Reshaping a minibinder against cytosine deaminase

The starting design is an 87-residue minibinder that lays two helices and their connecting loop against its target, cytosine deaminase.

Target sequence: MKKIEPRAEARYVFNIGACLVSKDGKILGRGHNMRVQKGSATLHGEISALENSGRLPASAYAGATMYTTLSPCDMCTGACILYKIARVVIGENKTFVGGEEYLKARGVEVVVLENSECVELMTRFIEEKPGVWNEDIGEQ

Starting binder: MTDEELLEIKERLLDILGEIAAEGWENGGEFPEAVAGSVRVEGRSPNAPETPRSEEEKQRFQEAMKAEIEASKAELRAEYERRKAAQ

Co-folded model of the target and the binder:
Amino acid sequence: MKKIEPRAEARYVFNIGACLVSKDGKILGRGHNMRVQKGSATLHGEISALENSGRLPASAYAGATMYTTLSPCDMCTGACILYKIARVVIGENKTFVGGEEYLKARGVEVVVLENSECVELMTRFIEEKPGVWNEDIGEQ
Amino acid sequence: MTDEELLEIKERLLDILGEIAAEGWENGGEFPEAVAGSVRVEGRSPNAPETPRSEEEKQRFQEAMKAEIEASKAELRAEYERRKAAQ
């Protein structure tokens, strides 16, 4: 069967990135949102980072830190909890708040930086491409 | 906003991601104001290393993170250029 090709070039520029670093400082994987590139309902930046780290034993993920520019959605929150990621560092949570409270309730350290440049850039993206944004967060 | 301007936004967000990751790993969970802006950080990581990282360890991590970020940006730009050429 033919792979769905991403045909809306503007949509590639709104990918949000994440990076997963093990407790001993190894960069296990990095990723960005691949919703358009792969026609994926699930490949947010955080999930892409986990996917790109490969099939590792649970001990490789335990105690890791997930760095992301934006608050993780419910799906990504669950993945962090499943693999016992110890810390999630979030660039900003003003344009979107996901599962931060659930992460904290499950013992995950949450650091929210409120990086003003991240907020400015995401605000511009959301204003220019609200349909794409709402689709990515399950609102359309 | 043009497609290229949107690509530049994504590229800048990736640069910020790299800065956040490098500073956080290097400083044991504390972030300089420039990376964190003027906002409160919700506490110091209990996972900070027990001994300070050497300058060599910090440099190696920074270089590795920069390489990963540049690879991500190269992938995004290559995809953008392929699509532009196909129009």
């Amino acid at each position: 069967m033919k792979k769905i090709e991403p045909r809306a070039e503007a949509r590639y520029v709104f990918n949000i990135g994440a990076c997963l670093v093990s407790k001993d400082g190894k960069i296990l994987g990095r990723g960005h949102n691949m919703r358009v590139q792969k026609g994926s309902a699930t490949l947010h930046g955080e999930i892409s980072a986990l996917e790109n780290s490969g099939r590792l034993p649970a001990s490789a993920y335990a105690g890791a830190t997930m760095y992301t520019t934006l608050s993780p959605c419910d799906m990504c929150t669950g993945a962090c909890i499943l693999y016992k990621i110890a810390r999630v560092v979030i660039g900003e949570n003003k344009t979107f708040v996901g599962g931060e409270e659930y992460l904290k309730a499950r013992g995950v350290e949450v650091v929210v930086l409120e990086n003003s440049e991240c907020v400015e850039l995401m605000t511009r993206f959301i204003e220019e491409k609200p349909g794409v944004w709402n689709e990515d967060i399950g609102e359309q | 906003m043009t497609d290229e301007e949107l690509l530049e936004i994504k590229e800048r967000l990736l640069d910020i991601l790299g800065e956040i990751a490098a500073e956080g790993w290097e400083n044991g969970g504390e972030f300089p104001e420039a990376v964190a802006g003027s906002v409160r950080v919700e506490g110091r990581s209990p996972n900070a290393p027990e001994t300070p990282r050497s300058e060599e360890e910090k440099q190696r991590f920074q270089e590795a993170m920069k390489a990963e970020i540049e690879a991500s940006k190269a992938e995004l730009r290559a995809e953008y250029e392929r699509r532009k050429a196909a129009q």

On the binder's first helix, Leu6, Ile9, Leu13 and Ile16 follow the target helix that includes Cys118, Leu121 and Phe125, while binder Leu17 rests on the strands around target Gly17 and Tyr67. The second helix sets Phe61 and Met65 against target Ile27 and gathers Glu68, Ser72 and Glu75 around target Arg30.

All structures and binding effects here are computed predictions, not experimental findings. Each mutant is compared with the parent, the best design so far, and every edit is made in the binder.

The first mutant combines p.Leu17Ser and p.Ser72Trp, and its predicted binding is far worse than the parent's. No reliable pose emerges. Serine would give up most of the leucine's packing, and tryptophan would replace a small hydrogen-bonding partner of target Arg30 with a bulky ring. Either could be responsible.

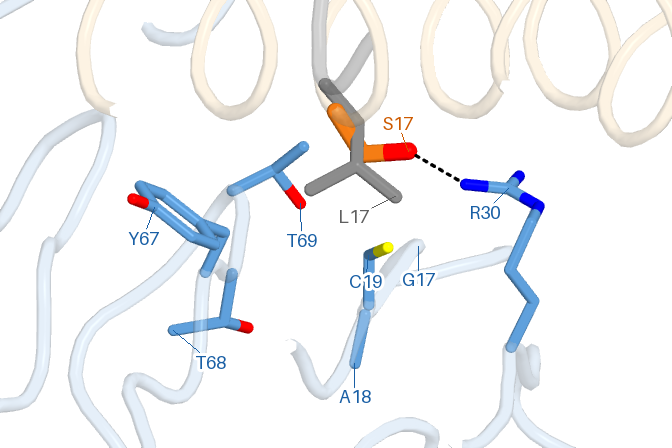
The p.Leu17Ser site by target Gly17, Tyr67 and Thr69, with the old side chain gray, the new one orange and target residues blue. Dashes in these pictures mark polar contacts in a single prediction; a bond that most other predictions lack is treated as absent in the text.

The variant with p.Leu13Lys and p.Ile20Leu is predicted to engage the target less strongly than the parent. Binder Lys13 still meets target Thr69 and Leu121 but loses Cys118, while binder Leu20 keeps the contact with target Leu113. A charge in a largely nonpolar patch is the likelier cost, though the edits are not separated.

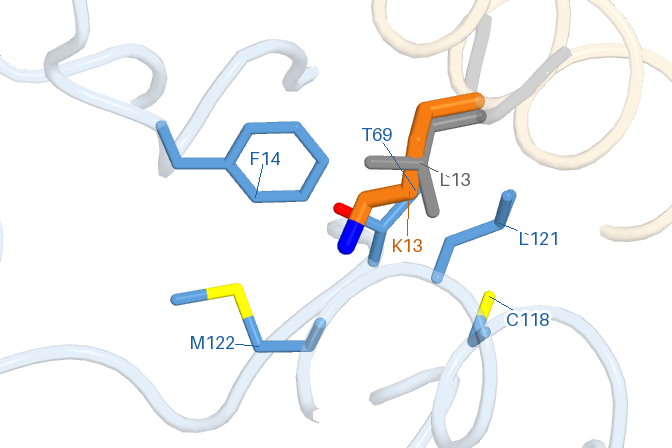
The p.Leu13Lys site with target Thr69, Cys118 and Leu121.

After p.Gly24Val and p.Phe31Lys, the binder is expected to bind tighter. Binder Gly24 only grazes the target, whereas valine rests against target Tyr67, Val89 and Leu113. In the binder's loop, Lys31 retains target Val111 and Leu113 but lets go of Val89, and elsewhere binder Glu5 gains a salt bridge to target Arg124. Filling vacant hydrophobic space plausibly helps, although neither edit is tested alone. Both pass into the new parent.

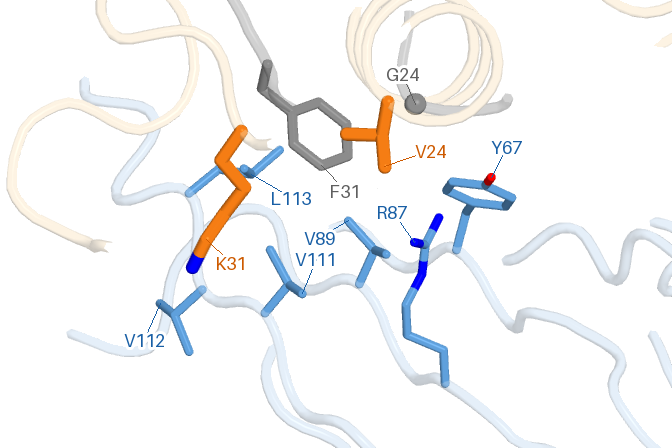
The p.Gly24Val and p.Phe31Lys sites with target Tyr67, Val89, Val111 and Leu113.

Pairing p.Arg12Met with p.Ser72Asp gives a far worse prediction, and the mutant cannot be placed with confidence. Methionine cannot reproduce the salt bridge from binder Arg12 to target Glu117. Aspartate might pair with target Arg30, but it is short and a poor helix former, so both edits remain suspects.

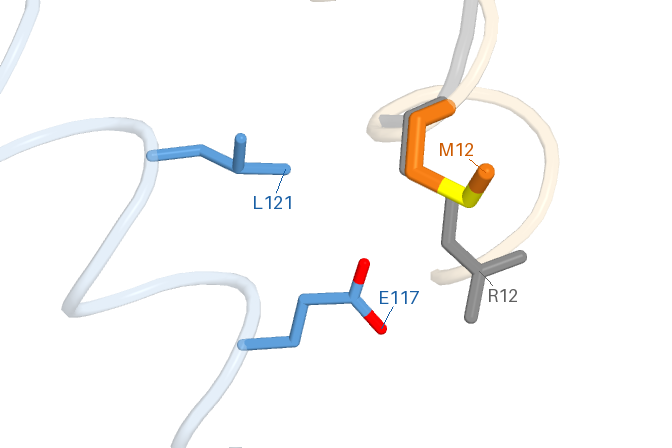
The p.Arg12Met edit laid onto the parent's pose, beside target Glu117 and Leu121.

The mutant carrying p.Phe61Ala and p.Ala64Val is modelled as engaging far less strongly, with no dependable pose. In the parent, binder Phe61 covers target Val21 and Gly25, and binder Ala64 just brushes target Ile27. Losing the ring may remove an anchor of the second helix, or the branched valine may fit poorly.

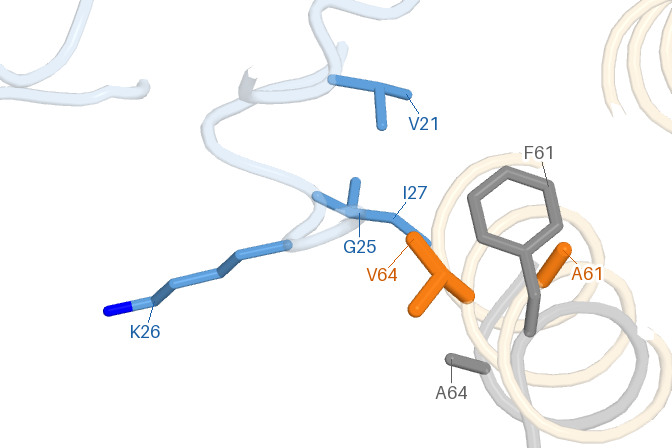
The p.Phe61Ala and p.Ala64Val edits on the parent's pose, with target Val21, Gly25 and Ile27.

With p.Asp3Ala and p.Glu79Asp, the binder is expected to bind about as before, so the parent stays. Binder position 3 has only a faint contact with target Tyr12 to lose. The shorter acid at binder position 79 gives up a hydrogen bond to target Gln37, and binder Val39 leaves target Glu114, suggesting that these contacts contribute little.

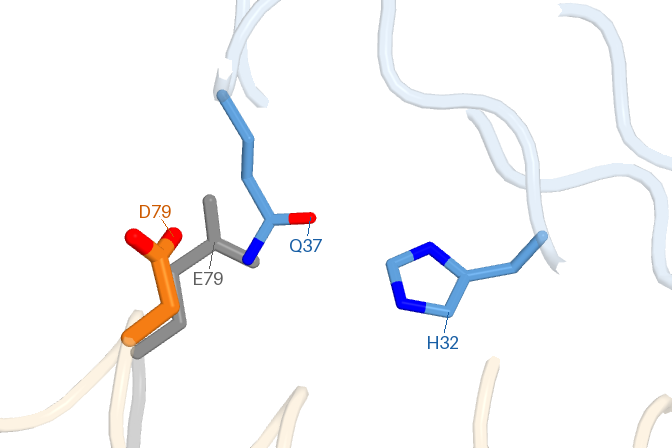
The p.Glu79Asp site with target His32 and Gln37.

On its own, p.Arg83Gln is computed to be roughly equivalent to the parent and is not kept. Glutamine removes a positive charge near target Arg11 and hydrogen-bonds to the backbone of target Ala10 and Arg11. However, binder Glu5 loses its salt bridge and binder Val39 its contact with target Glu114, so gains and losses may cancel.

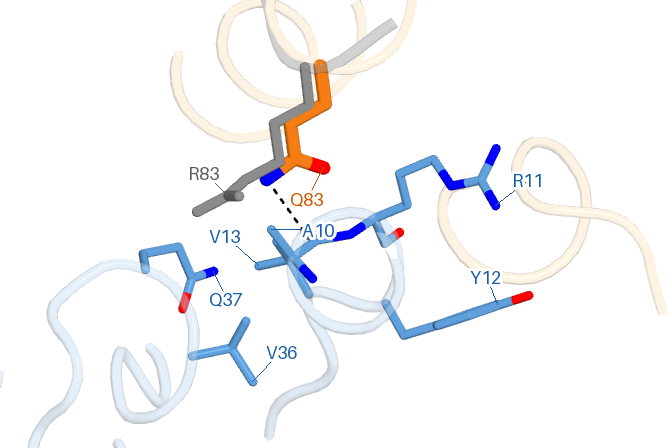
The p.Arg83Gln site with target Ala10, Arg11 and Tyr12.

The variant with p.Val39Ala and p.Glu79Lys is predicted to hold the target far more weakly and finds no convincing pose. Alanine trims a loop side chain that touches target Val112 and Glu114, while lysine reverses the charge facing target Gln37. The earlier tolerance of aspartate there hints that charge matters more than length, but the loop edit may share the blame.

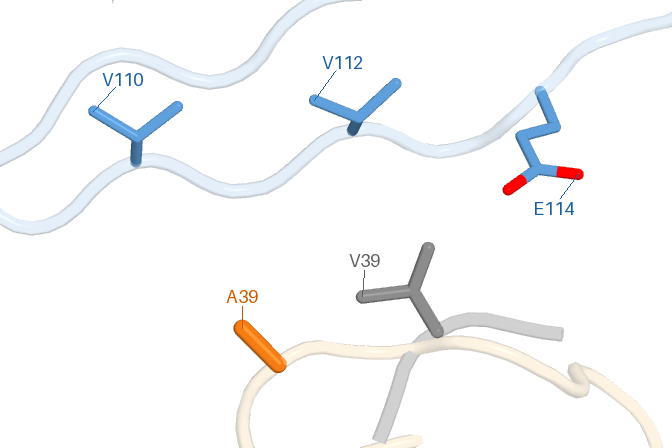
The p.Val39Ala edit on the parent's pose, with target Val112 and Glu114.

After p.Leu17Ile, the binder is expected to bind more loosely. Leucine touches target Gly17, Ala18, Tyr67, Thr68 and Thr69, of which isoleucine keeps only Gly17 and Thr69. Binder Val24 also loses target Leu113, and a new backbone hydrogen bond from binder Gly29 to target Arg87 does not compensate. The two side chains are isomers, which points to shape as the cause.

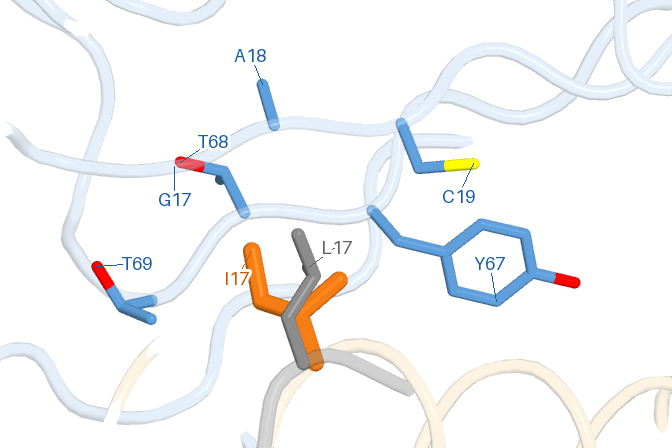
The p.Leu17Ile site with target Gly17, Ala18, Tyr67 and Thr69.

For p.Leu17Val, predicted binding is worse than the parent's. Valine keeps most of leucine's partners but misses target Ala18, and binder Val24, Val39 and Asn47 each lose a contact. Like isoleucine, valine branches next to the backbone, which may seat the helix less well against the target strands.

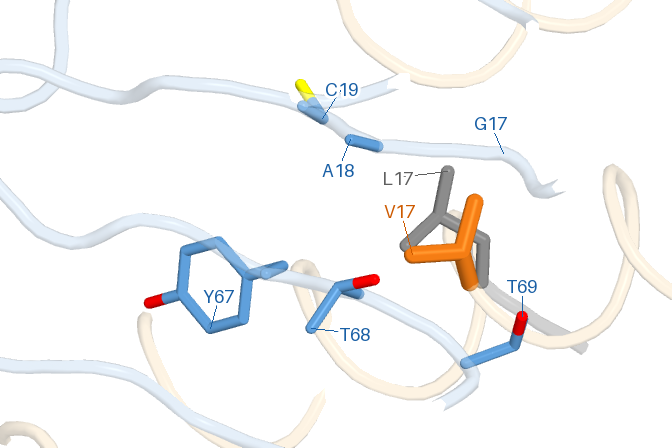
The p.Leu17Val site with target Gly17, Ala18, Tyr67 and Thr68.

The mutant with p.Trp25Ser and p.Glu68Gln is modelled as engaging less strongly. Serine loses the ring's contact with target Gly25. Glutamine still lies against target Ile27 and Arg30, but offers Arg30 a neutral hydrogen bond in place of a salt bridge. Either loss could matter, as could the loop contacts that also disappear.

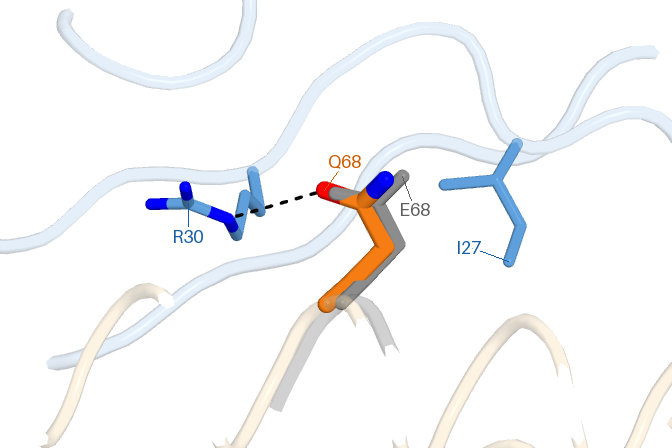
The p.Glu68Gln site with target Ile27 and Arg30.

Following p.Leu17Phe, the binder is expected to bind far more loosely. Without a trustworthy pose there are no new contacts to inspect, but the rigid ring is probably too large for the space leucine occupies against target Gly17 and Tyr67. Hydrophobicity alone does not seem to satisfy this site.

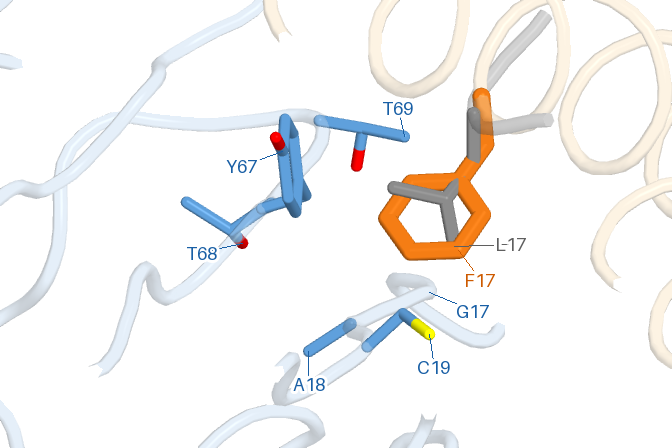
The p.Leu17Phe edit on the parent's pose, with target Gly17, Tyr67 and Thr69.

Together, p.Ile9Val and p.Leu17Glu give a far worse prediction. Binder Val9 keeps target Leu121 but loses Phe14 and Arg124. Binder Glu17 forms hydrogen bonds to the backbone of target Ala18 and Cys19 and a salt bridge to Arg30, yet abandons Tyr67, Thr68 and Thr69. Binder Leu6 and Leu13 also shed contacts, so the new polar bonds apparently cannot repay the lost packing.

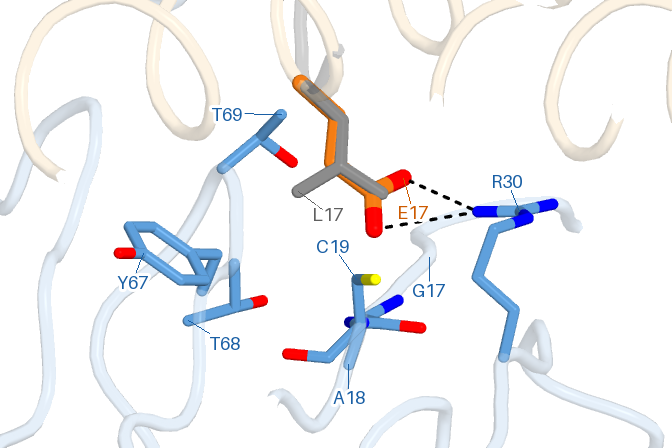
The p.Leu17Glu site with target Ala18, Cys19 and Arg30.

The variant combining p.Leu17Glu with p.Asn47Met is predicted to engage less strongly than the parent. Glutamate makes the same trade as before, and methionine exchanges contacts with target Arg87 and Glu109 for Gly63 and Ala86. The milder setback could reflect the intact binder Ile9, the methionine, or new packing by binder Ile16, Ile69 and Leu76.

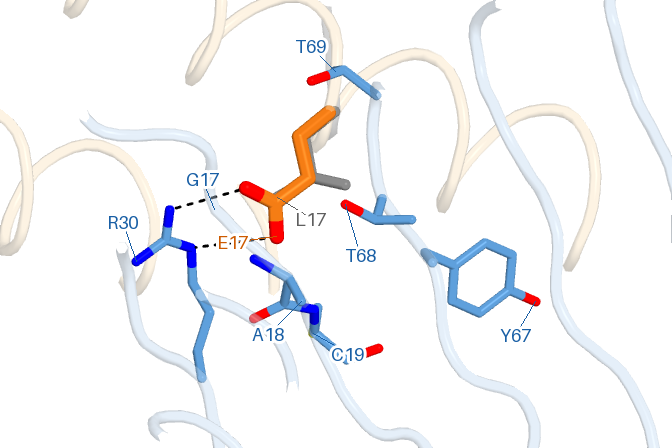
The p.Leu17Glu site in this mutant, with target Ala18, Arg30 and Tyr67.

After p.Ser72Glu and p.Arg83Gln, the binder is expected to bind tighter. Serine reaches only target Arg30, whereas glutamate forms a salt bridge with it, lies along Gly31 and hydrogen-bonds to both the backbone and side chain of His32. Binder Glu79 also gains a bond to that histidine, and binder Gln83 touches target Ala10. Since p.Arg83Gln alone is neutral, the glutamate's reach and charge probably supply the gain. Both edits are carried forward.

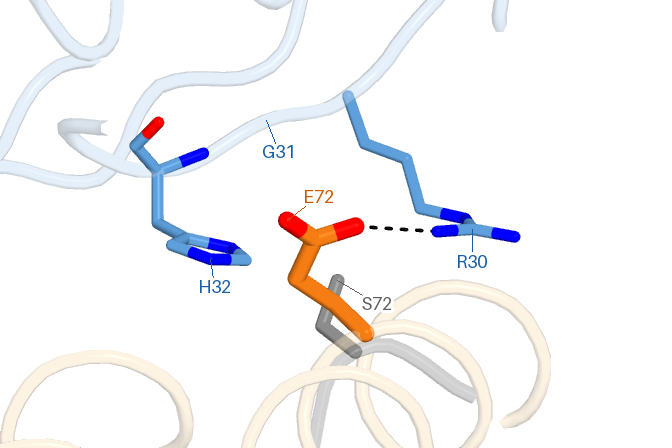
The p.Ser72Glu site with target Arg30, Gly31 and His32.

Against this new parent, p.Pro32Lys is computed to be about equivalent and is set aside. Proline rests on target Leu113, while lysine finds no lasting partner, so this loop contact appears dispensable.

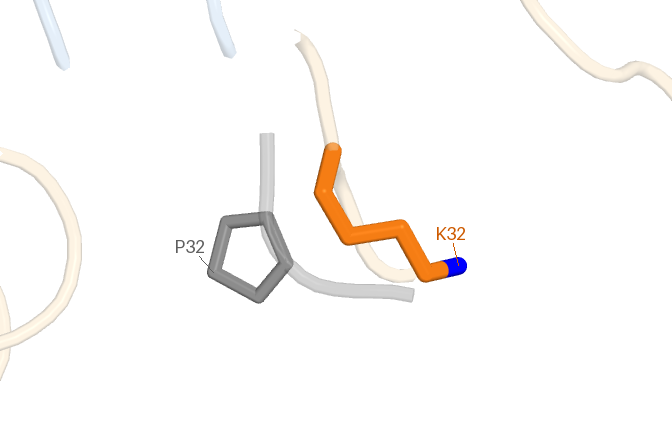
The p.Pro32Lys site, with the parent laid onto the mutant's pose and no target residue near enough to draw.

The mutant with p.Arg12His and p.Ile16Gly is predicted to engage far less strongly, and its placement is uncertain. Histidine, shorter and mostly neutral, is unlikely to keep the salt bridge to target Glu117. Glycine removes the side chain covering target Glu117 and Cys118 and may destabilize the binder's helix. Their effects cannot be told apart.

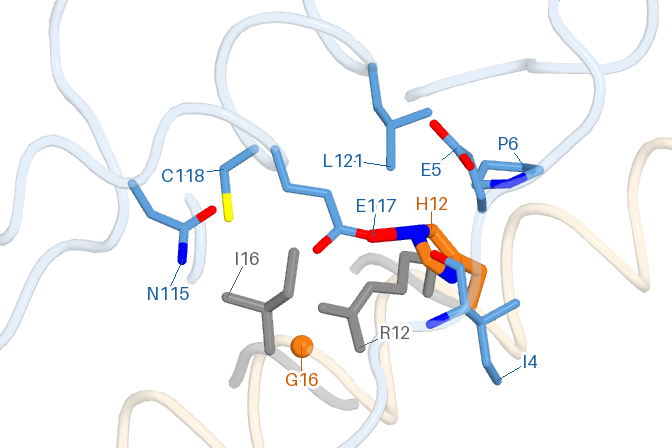
The p.Arg12His and p.Ile16Gly sites with target Glu117, Cys118 and Leu121.

With p.Lys10Ala, the binder is expected to bind tighter, and the edit is kept. Lysine touches target Val13 and Asn15; alanine leaves Val13 but stays against Asn15 and adds a backbone hydrogen bond to it. Binder Leu76 now reaches target Val13, binder Leu6 meets target Glu128, and binder Gln83 bonds to the backbone of target Tyr12, though binder Asp3 loses a salt bridge to target Arg11. The smaller residue may let both helices settle around this target loop.

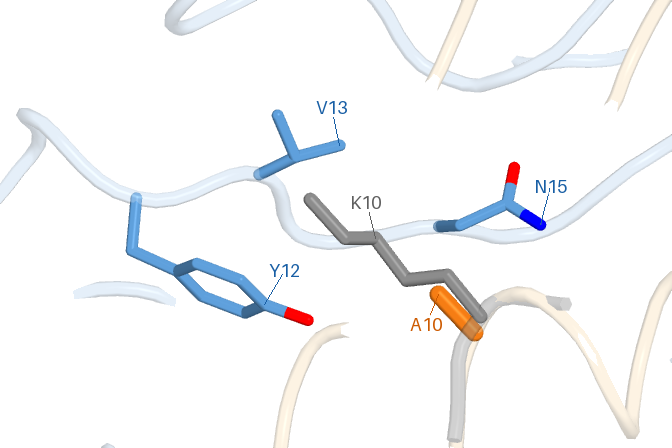
The p.Lys10Ala site with target Tyr12, Val13 and Asn15.

The best design overall carries p.Lys10Ala, p.Gly24Val, p.Phe31Lys, p.Ser72Glu and p.Arg83Gln. Its predicted binding is far better than the starting design's, and its interface is modelled with confidence.

Final binder: MTDEELLEIAERLLDILGEIAAEVWENGGEKPEAVAGSVRVEGRSPNAPETPRSEEEKQRFQEAMKAEIEAEKAELRAEYERQKAAQ

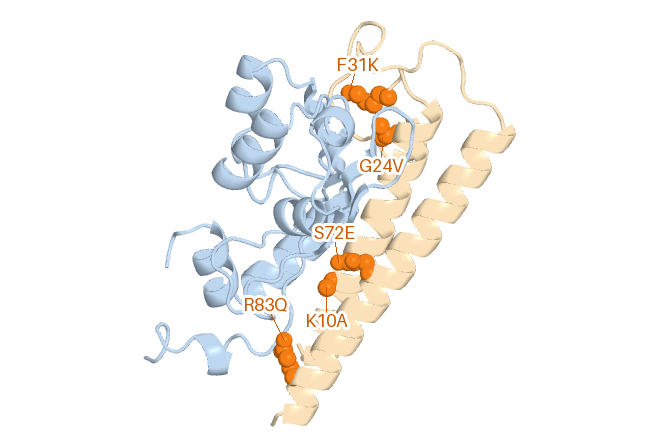
The whole final complex, with the target pale blue, the binder pale orange and side chains that differ from the start as orange spheres.

Against this target, the predictions favor a hydrophobic face on the binder's first helix, built from Leu6, Ile9, Leu13, Ile16 and Leu17. The evidence is clearest at binder position 17, where leucine outperforms isoleucine, valine and phenylalanine, and at position 10, where small alanine beats lysine. Paired edits more tentatively support binder Val24 against target Tyr67 and Val89, binder Arg12 opposite target Glu117, and aromatic rings at binder positions 25 and 61.

On the second helix, the predictions favor glutamates around target Arg30 and His32, especially at binder position 72 and probably at 68. Binder positions 3, 32 and 83 tolerate the substitutions tried. The changes to avoid appear to be placing charges at binder positions 13 or 17, stripping away large packing side chains, and removing or reversing charges that complement the target.